The target is a bacterial toxin: MQSMWSSVPSNTYTLAPLAEIDLEEIWFYTFQTWSFAQADNYFRDLLATFEALGAGDRTGRDVDVRPGYLKCPVGSHMVYFRERKDCIEIIRVLHQWQDISQNL

The starting nanobody, numbered sequentially along its chain: QVQLVESGGALVQPGGSLRLSCAASGFTVEYSSMRWYRQAPGKEREWVAGILFLGYYTKYEDSVKGRFTISRDDARNTVYLQMNSLKPEDTAVYYCAKLARNSDGSPEAYWGQGTQVTVSS

Co-folded model of the target and the binder:
């Protein structure tokens, strides 16, 4: 349980290097396709999901072919992560597999 | 062309403070995720701190949390690392880095030449 005296935000999650790049690309794609407001809102939803997963308020499903990896959908993307001792590590944020998205 | 130039490294006593600068060119710091790494003699380069694009959040390695602060000045296209309460174990060459994606999709980092920080009495 985090102390009320703590003045430093605790790390409920960390981002792997590829996940940071994935997020940057998602933000700019969303911005160029729709707007700053849509990019900002969507990105904040992603960040809130990472916090919820790290806090245990949301759970992921097993990735069948990758033991120890979990996944959680957010909007048009799937968040891939693994659990660590004190937090989760966000590994990738990839567009969901959908025939509709493939036929753009 | 992407270039990163670190500066501000110096010899300081334990408990002292330094501010490192990373002047960037060839890209816009505001729209990039930027990181600081350090490498002590005989050791592997280790991540120290990061600031996500547009400043959505910052993260720190546990041993520097509460002592170091990463920030940026978008008008100067510069990233900073404010280092307080310095310890001998903080002695290292400090590198600023930008992550990118190669044409084959794999990650790649652009590095500066580094700036030496020495914490010694």
């Amino acid at each position: 349980m985090q102390s009320m005296w703590s003045s430093v935000p605790s790390n409920t999650y960390t981002l792997a290097p590829l996940a940071e790049i994935d997020l940057e690309e998602i933000w700019f794609y969303t911005f160029q396709t729709w707007s700053f407001a849509q990019a900002d809102n969507y990105f904040r939803d992603l960040l809130a999901t990472f916090e919820a997963l790290g806090a245990g308020d949301r759970t992921g499903r097993d990735v069948d072919v990758r033991p120890g990896y979990l996944k959680c959908p957010v909007g048009s993307h799937m968040v891939y992560f693994r659990e660590r001792k004190d937090c989760i590590e966000i590994i990738r944020v990839l567009h969901q597999w959908q025939d509709i998205s493939q036929n753009l | 062309q992407v270039q990163l130039v670190e500066s501000g490294g110096a010899l300081v006593q334990p408990g002292g403070s330094l501010r490192l600068s990373c002047a960037a060119s060839g890209f816009t710091v505001e729209y990039s995720s930027m990181r600081w790494y350090r490498q002590a003699p005989g050791k592997e380069r280790e991540w120290v701190a990061g600031i996500l694009f547009l400043g959505y959040y910052t993260k720190y390695e546990d041993s520097v949390k509460g002592r170091f602060t990463i920030s940026r000045d978008d008008a100067r296209n510069t990233v900073y690392l404010q280092m307080n309460s310095l310890k001998p174990e903080d002695t290292a060459v400090y590198y600023c880095a930008k992550l990118a994606r190669n044409s084959d999709g794999s990650p790649e980092a652009y590095w500066g030449q580094g700036t030496q920080v020495t914490v010694s009495s």

Every structure here, and every gain, loss or tie, is computed rather than measured.

Round 1 makes P107A in the binder's CDR3, where proline rests against the toxin's Leu18. Against the start, predicted binding is stronger, so this variant becomes the reference, the design on which further mutations are made. Ala107 touches both Pro17 and Leu18 on the toxin, and binder Ser33 now leans on toxin Glu20. A small residue without proline's ring may let the loop settle more comfortably.

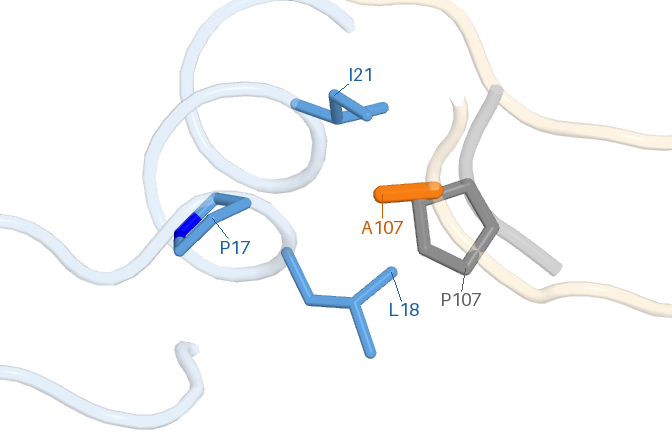
P107A beside toxin Pro17, Leu18 and Ile21, with the old side chain gray, the new one orange and target residues blue. Only one of the repeated predictions is pictured each time, with dashes for its possible hydrogen bonds; some don't hold up in repeat predictions, and the text doesn't count them.

Round 2 pairs S33P with S106T. In CDR1, Ser33 hydrogen-bonds to toxin Glu20 and, through its backbone, to Glu24, while CDR3's Ser106 only grazes toxin Leu18. Adding the pair should weaken binding, so the reference stays. Pro33 still touches Glu20 but loses the hydrogen bonds, and Thr106 remains peripheral. Proline's missing backbone NH is a plausible cause, though neither mutation is tested alone.

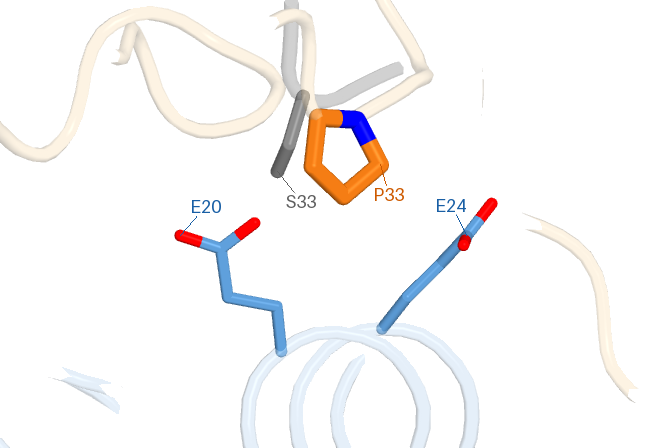
S33P with toxin Glu20 and Glu24.

Round 3 tries S106R, replacing that same serine at the edge of toxin Leu18. The variant is expected to keep roughly the reference's affinity and is not carried forward. Arg106 also just brushes Leu18, which suggests this side chain contributes little. Binder Arg35 loses a hydrogen bond to the backbone of toxin Leu15 at no evident cost.

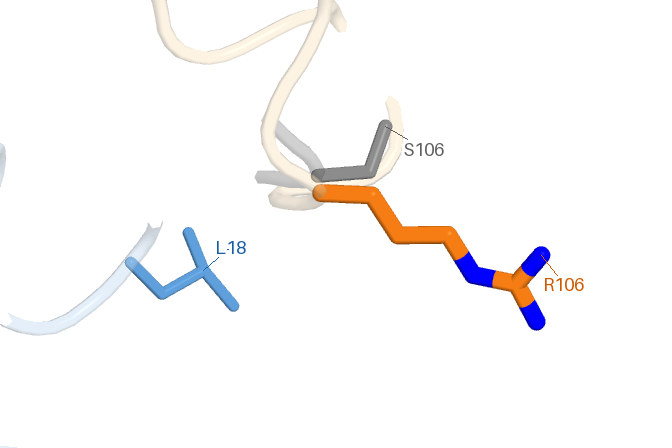
S106R next to toxin Leu18.

Round 4 evaluates F53P in CDR2, where phenylalanine nestles among toxin Leu23, Glu24, Trp27 and Phe43. This binder is predicted to bind more weakly than the reference and is dropped. Pro53 reaches only Glu24 and Trp27, and binder Tyr56 loses its hold on toxin Trp27 and Leu47. Despite new contacts elsewhere, proline probably leaves this hydrophobic patch underfilled and disturbs the loop.

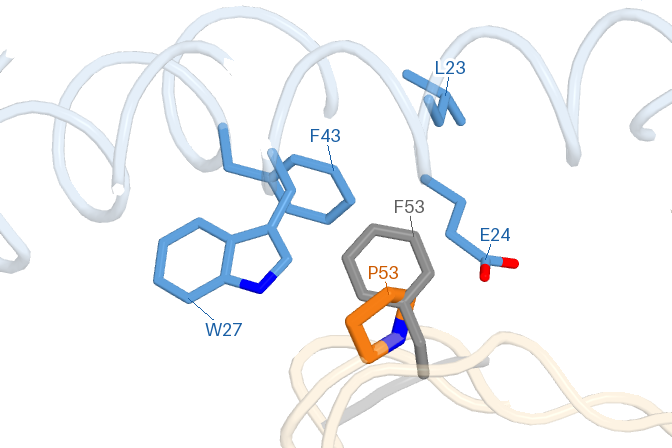
F53P among toxin Leu23, Glu24, Trp27 and Phe43.

Round 5 combines S33R and T58H. Ser33 bonds to toxin Glu20 and Glu24, whereas CDR2's Thr58 has no lasting contact with the target. Compared with the reference, modelled binding is far weaker, and both are discarded. The variant cannot be placed reliably on the toxin, so there are no contacts to interpret. Arginine may be too bulky here even with acidic neighbours, but the histidine could also be responsible.

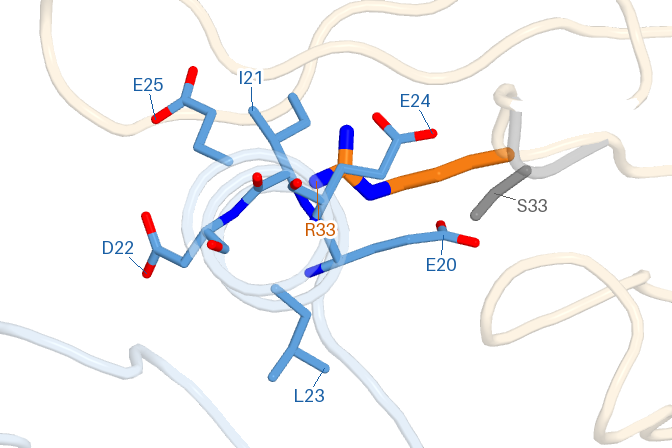
S33R laid onto the earlier design's pose, beside toxin residues Glu20 through Glu25.

Round 6 changes only that noncontacting threonine, with T58M. The mutation should make binding weaker, so Thr58 stays. Met58 finds no stable partner either, and binder Tyr31 loses touch with toxin Phe28. The effect seems indirect, and contacts at position 58 do not explain it.

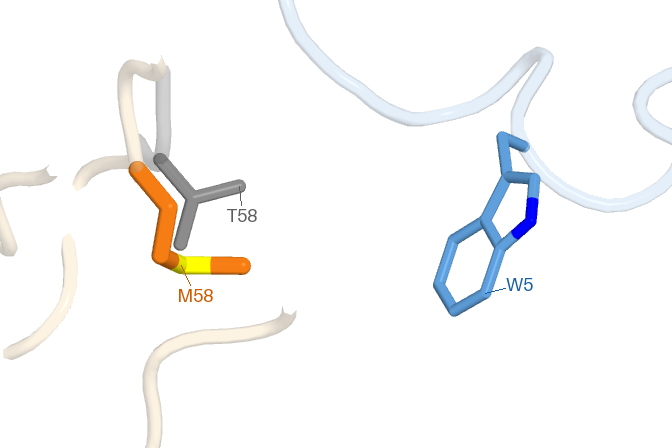
T58M shown with toxin Trp5.

Round 7 brings S32H in CDR1 and L54F in CDR2. Ser32 skims toxin Glu24, and Leu54 lies against toxin Trp27. The variant is predicted to match the reference's affinity closely, and neither mutation is kept. His32 hydrogen-bonds to Glu24, while Phe54 covers toxin Phe28 as well as Trp27. The added contacts may only repay the cost of burying larger groups, or the mutations may offset each other.

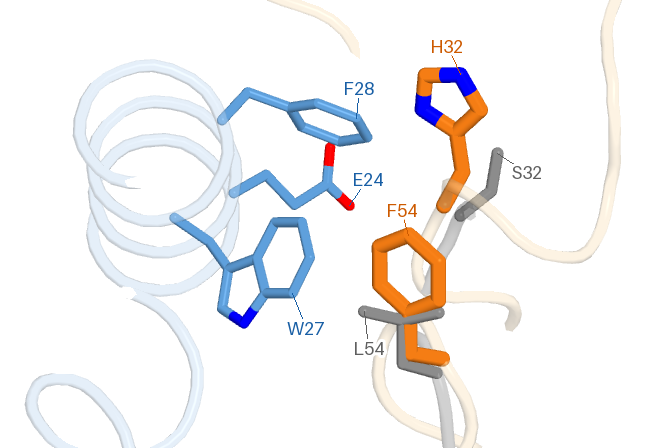
L54F and S32H with toxin Glu24, Trp27 and Phe28.

Round 8 tests Y56L and Y57N in CDR2. Tyr56 hydrogen-bonds to toxin Trp27 and Asp40 and presses against them along with Phe43, Arg44 and Leu47. Tyr57 lies on toxin Tyr13, Leu15 and Leu47. In the model, this design binds much more weakly than the reference and is set aside. Leu56 retains only Phe43, and Asn57 hydrogen-bonds to Tyr13. Losing the Tyr56 network looks costly, although this pair cannot separate the effects.

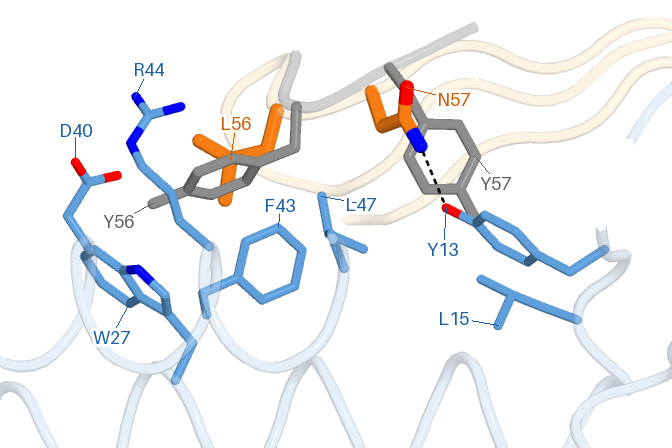
Y56L and Y57N with toxin Tyr13, Leu15, Trp27, Asp40, Phe43, Arg44 and Leu47.

Round 9 makes Y56R alone, replacing the tyrosine that links toxin Trp27 and Asp40. Relative to the reference, computed binding is far weaker, so Tyr56 stays. Arg56 makes no persistent contact, even with acidic Asp40 available. The site probably needs a flat ring with a polar tip, and toxin Arg44 may repel another positive charge.

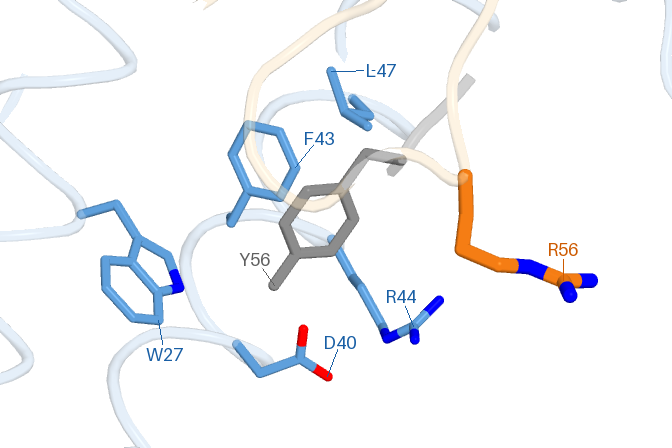
Y56R with toxin Trp27, Asp40, Phe43, Arg44 and Leu47.

Round 10 joins Y56L to A107P, changing the same tyrosine and the alanine that sits on toxin Pro17 and Leu18. Together they should weaken binding greatly, and the reference is unchanged. No trustworthy model of the complex emerges. The loss fits earlier rounds, since the variant both removes Tyr56 and undoes P107A, but each mutation's share is unknown.

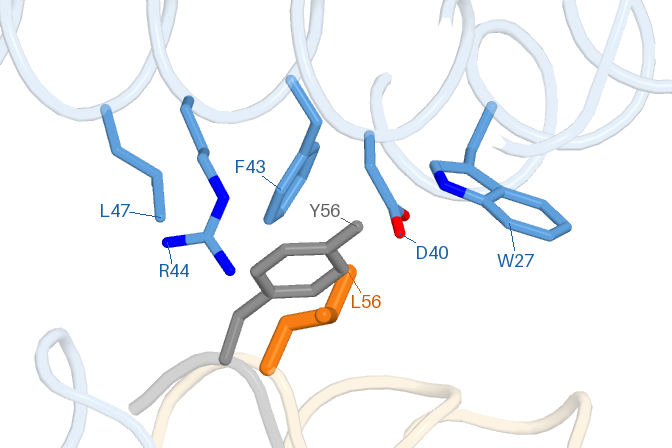
Y56L with toxin Trp27, Asp40, Phe43, Arg44 and Leu47.

Round 11 tries A107L, enlarging the side chain that meets toxin Pro17 and Leu18. The variant is expected to lose affinity, so alanine remains. Leu107 keeps those partners and reaches toxin Ile21, but binder Leu99 loses Ile21, and binder Ser33 and Arg35 also give up contacts. Leucine seems to crowd its neighbours. With alanine ahead of both proline and leucine, the position appears to suit a small, unconstrained residue.

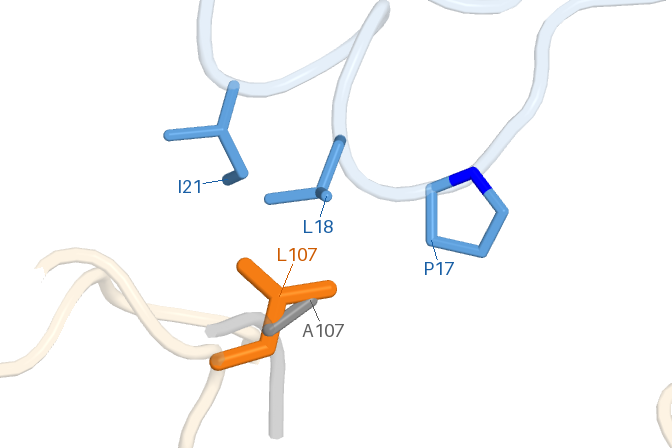
A107L beside toxin Pro17, Leu18 and Ile21.

Round 12 evaluates T58I, again at the threonine with no regular toxin partner. This binder is predicted to bind about as strongly as the reference, which stays in place. Ile58 does not engage the target either. Threonine and isoleucine both branch at the beta carbon and methionine does not, so that shape may help support the local backbone.

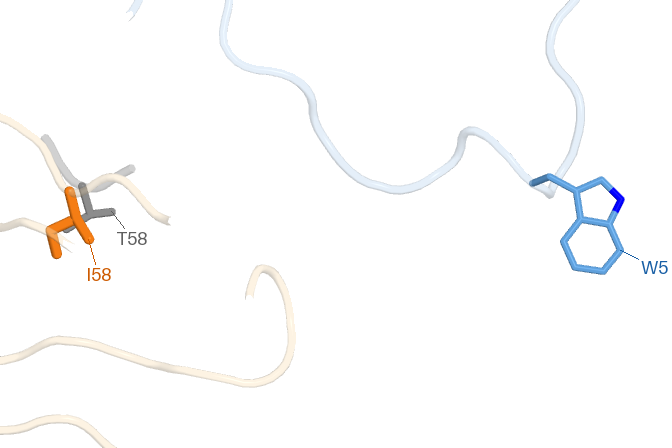
T58I shown with toxin Trp5.

Round 13 makes Y57D, replacing the ring that lies on toxin Tyr13, Leu15 and Leu47. Against the reference, predicted binding is stronger, and this becomes the new reference. Asp57 hydrogen-bonds to Tyr13, while binder Leu52 gains contact with toxin Leu15 and loses Glu20. Trading bulk for a polar bond may let CDR2 sit better. Still, Asp57 lies near the similarly charged toxin Glu51, so the contacts explain the gain only partly.

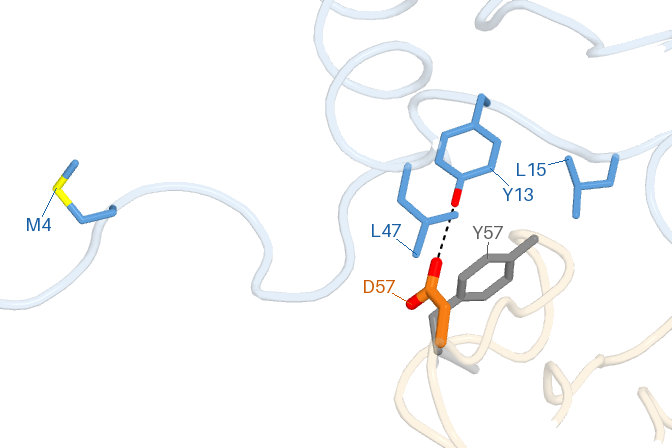
Y57D with toxin Met4, Tyr13, Leu15 and Leu47.

Round 14 pairs S33G with F53L. In the current reference, Ser33 touches toxin Glu20 and hydrogen-bonds to Glu24, and Phe53 contacts toxin Leu23, Glu24, Trp27 and Phe43. Adding both should tighten binding, and they join the reference. Gly33 keeps the backbone bond to Glu24, and Leu53 sits against toxin Trp27, Phe28 and Phe43. Binder Tyr31 picks up Trp27, and binder Leu52 gains toxin Glu20 and Leu47 as Tyr56 lets go of Leu47. The smaller residues may allow a closer fit, though neither can be credited alone.

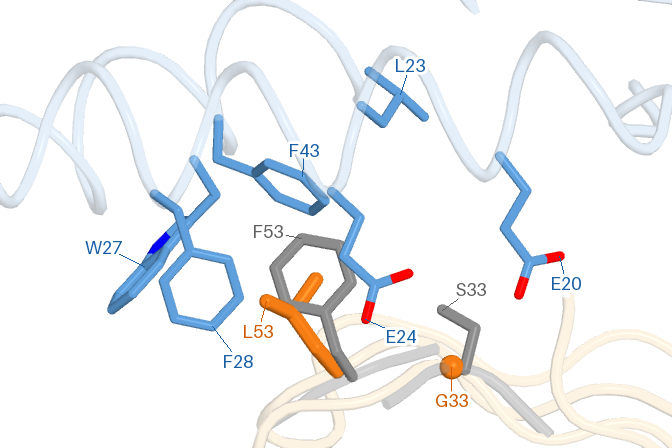
F53L and S33G with toxin Glu20, Leu23, Glu24, Trp27, Phe28 and Phe43.

Round 15 combines Y56V and D57E. Tyr56 engages toxin Trp27, Asp40, Phe43 and Arg44, and Asp57 bonds to toxin Tyr13. The variant is predicted to lose a great deal of affinity and is dropped. Val56 touches toxin Phe43 and Leu47, and Glu57 touches Leu47 while staying near Glu51. Neither hydrogen-bonds to the target, and framework Lys65 comes away from toxin Val8, Pro9 and Asn11. New polar contacts elsewhere apparently cannot compensate. The result echoes the other Tyr56 replacements, though Glu57 may contribute.

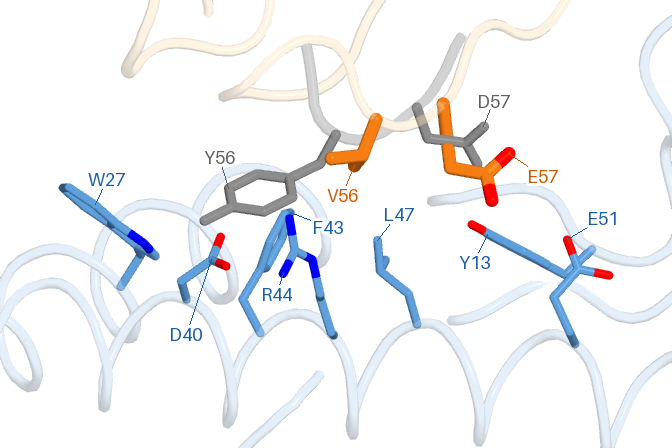
Y56V and D57E with toxin Tyr13, Trp27, Asp40, Phe43, Arg44, Leu47 and Glu51.

Round 16 tests L54G, removing the side chain that rests on toxin Trp27. As modelled, this binder holds on more weakly than the reference, so Leu54 stays. Gly54 has no consistent contact, although binder Leu53 gains toxin Glu24. Since phenylalanine was tolerated here alongside S32H, some hydrophobic cover for Trp27 probably matters. Glycine may also loosen the loop.

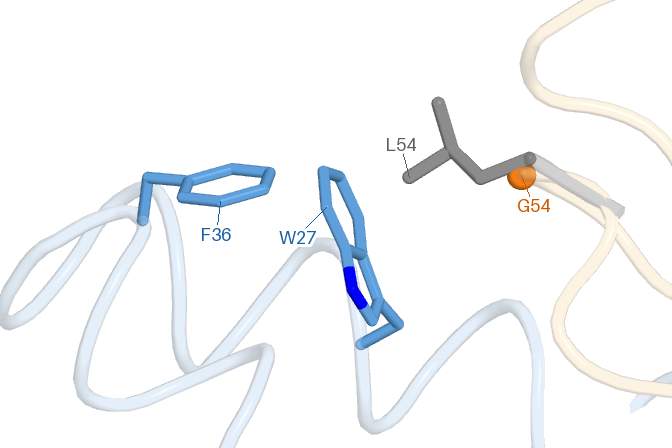
L54G with toxin Trp27 and Phe36.

Round 17 makes L52V in CDR2, where leucine spans toxin Leu15, Glu20, Phe43 and Leu47. Next to the reference, computed binding is weaker, and leucine is retained. Val52 reaches only Phe43 and Leu47. Binder Leu53 and Leu54 gain contacts, but Tyr56 loses its hydrogen bond and packing with toxin Trp27. Valine seems too short to bridge the site without rearranging the loop.

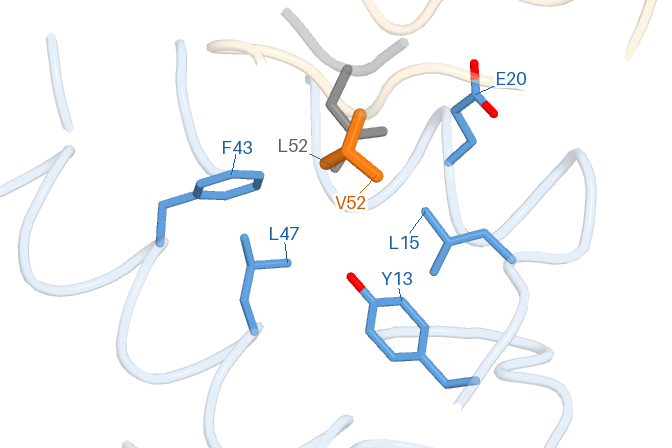
L52V with toxin Tyr13, Leu15, Glu20, Phe43 and Leu47.

The best design in the series comes from round 14. It carries S33G, F53L, Y57D and P107A, has a confidently modelled interface, and is predicted to bind far better than the start.

Its sequence: QVQLVESGGALVQPGGSLRLSCAASGFTVEYSGMRWYRQAPGKEREWVAGILLLGYDTKYEDSVKGRFTISRDDARNTVYLQMNSLKPEDTAVYYCAKLARNSDGSAEAYWGQGTQVTVSS

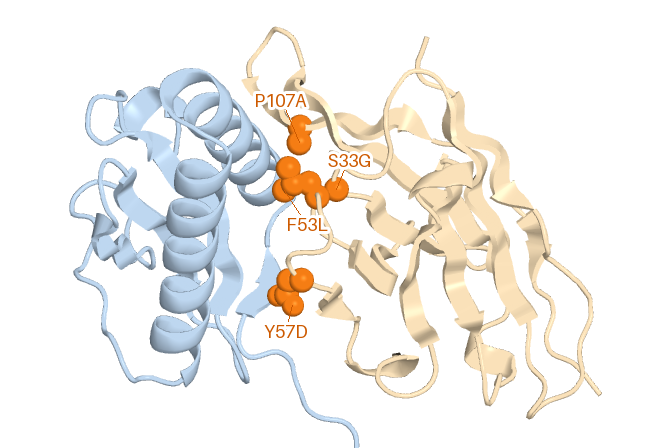
The final complex, with the toxin pale blue, the binder pale orange and side chains that differ from the start as orange spheres.

For this toxin, the predictions favor a binder whose CDR2 covers the hydrophobic surface around target Trp27 and Phe43. Binder Tyr56 is the clearest requirement, offering a ring for packing and hydrogen bonds to toxin Trp27 and Asp40. Every variant without it fares far worse. Around it, the models favor leucine's reach at binder position 52, hydrophobic side chains such as leucine at 53 and 54, and aspartate at 57 to bond with toxin Tyr13.

Along the toxin helix from Pro17 to Glu25, the predictions favor small binder residues: alanine at 107, and glycine or serine at 33, with a backbone free to bond to toxin Glu24. Binder Arg35 forms a salt bridge with toxin Glu20, binder Arg101 pairs with toxin Asp22 and Glu25, and binder Leu99 covers toxin Pro17 and Ile21, though none of these is varied. Binder position 106 tolerates arginine, and 58 accepts threonine or isoleucine. The predictions argue against replacing Tyr56, trimming Leu52 or Leu54, placing proline at 53 or 107, and using leucine at 107 or methionine at 58. On the evidence of paired mutations only, they also disfavor proline or arginine at 33.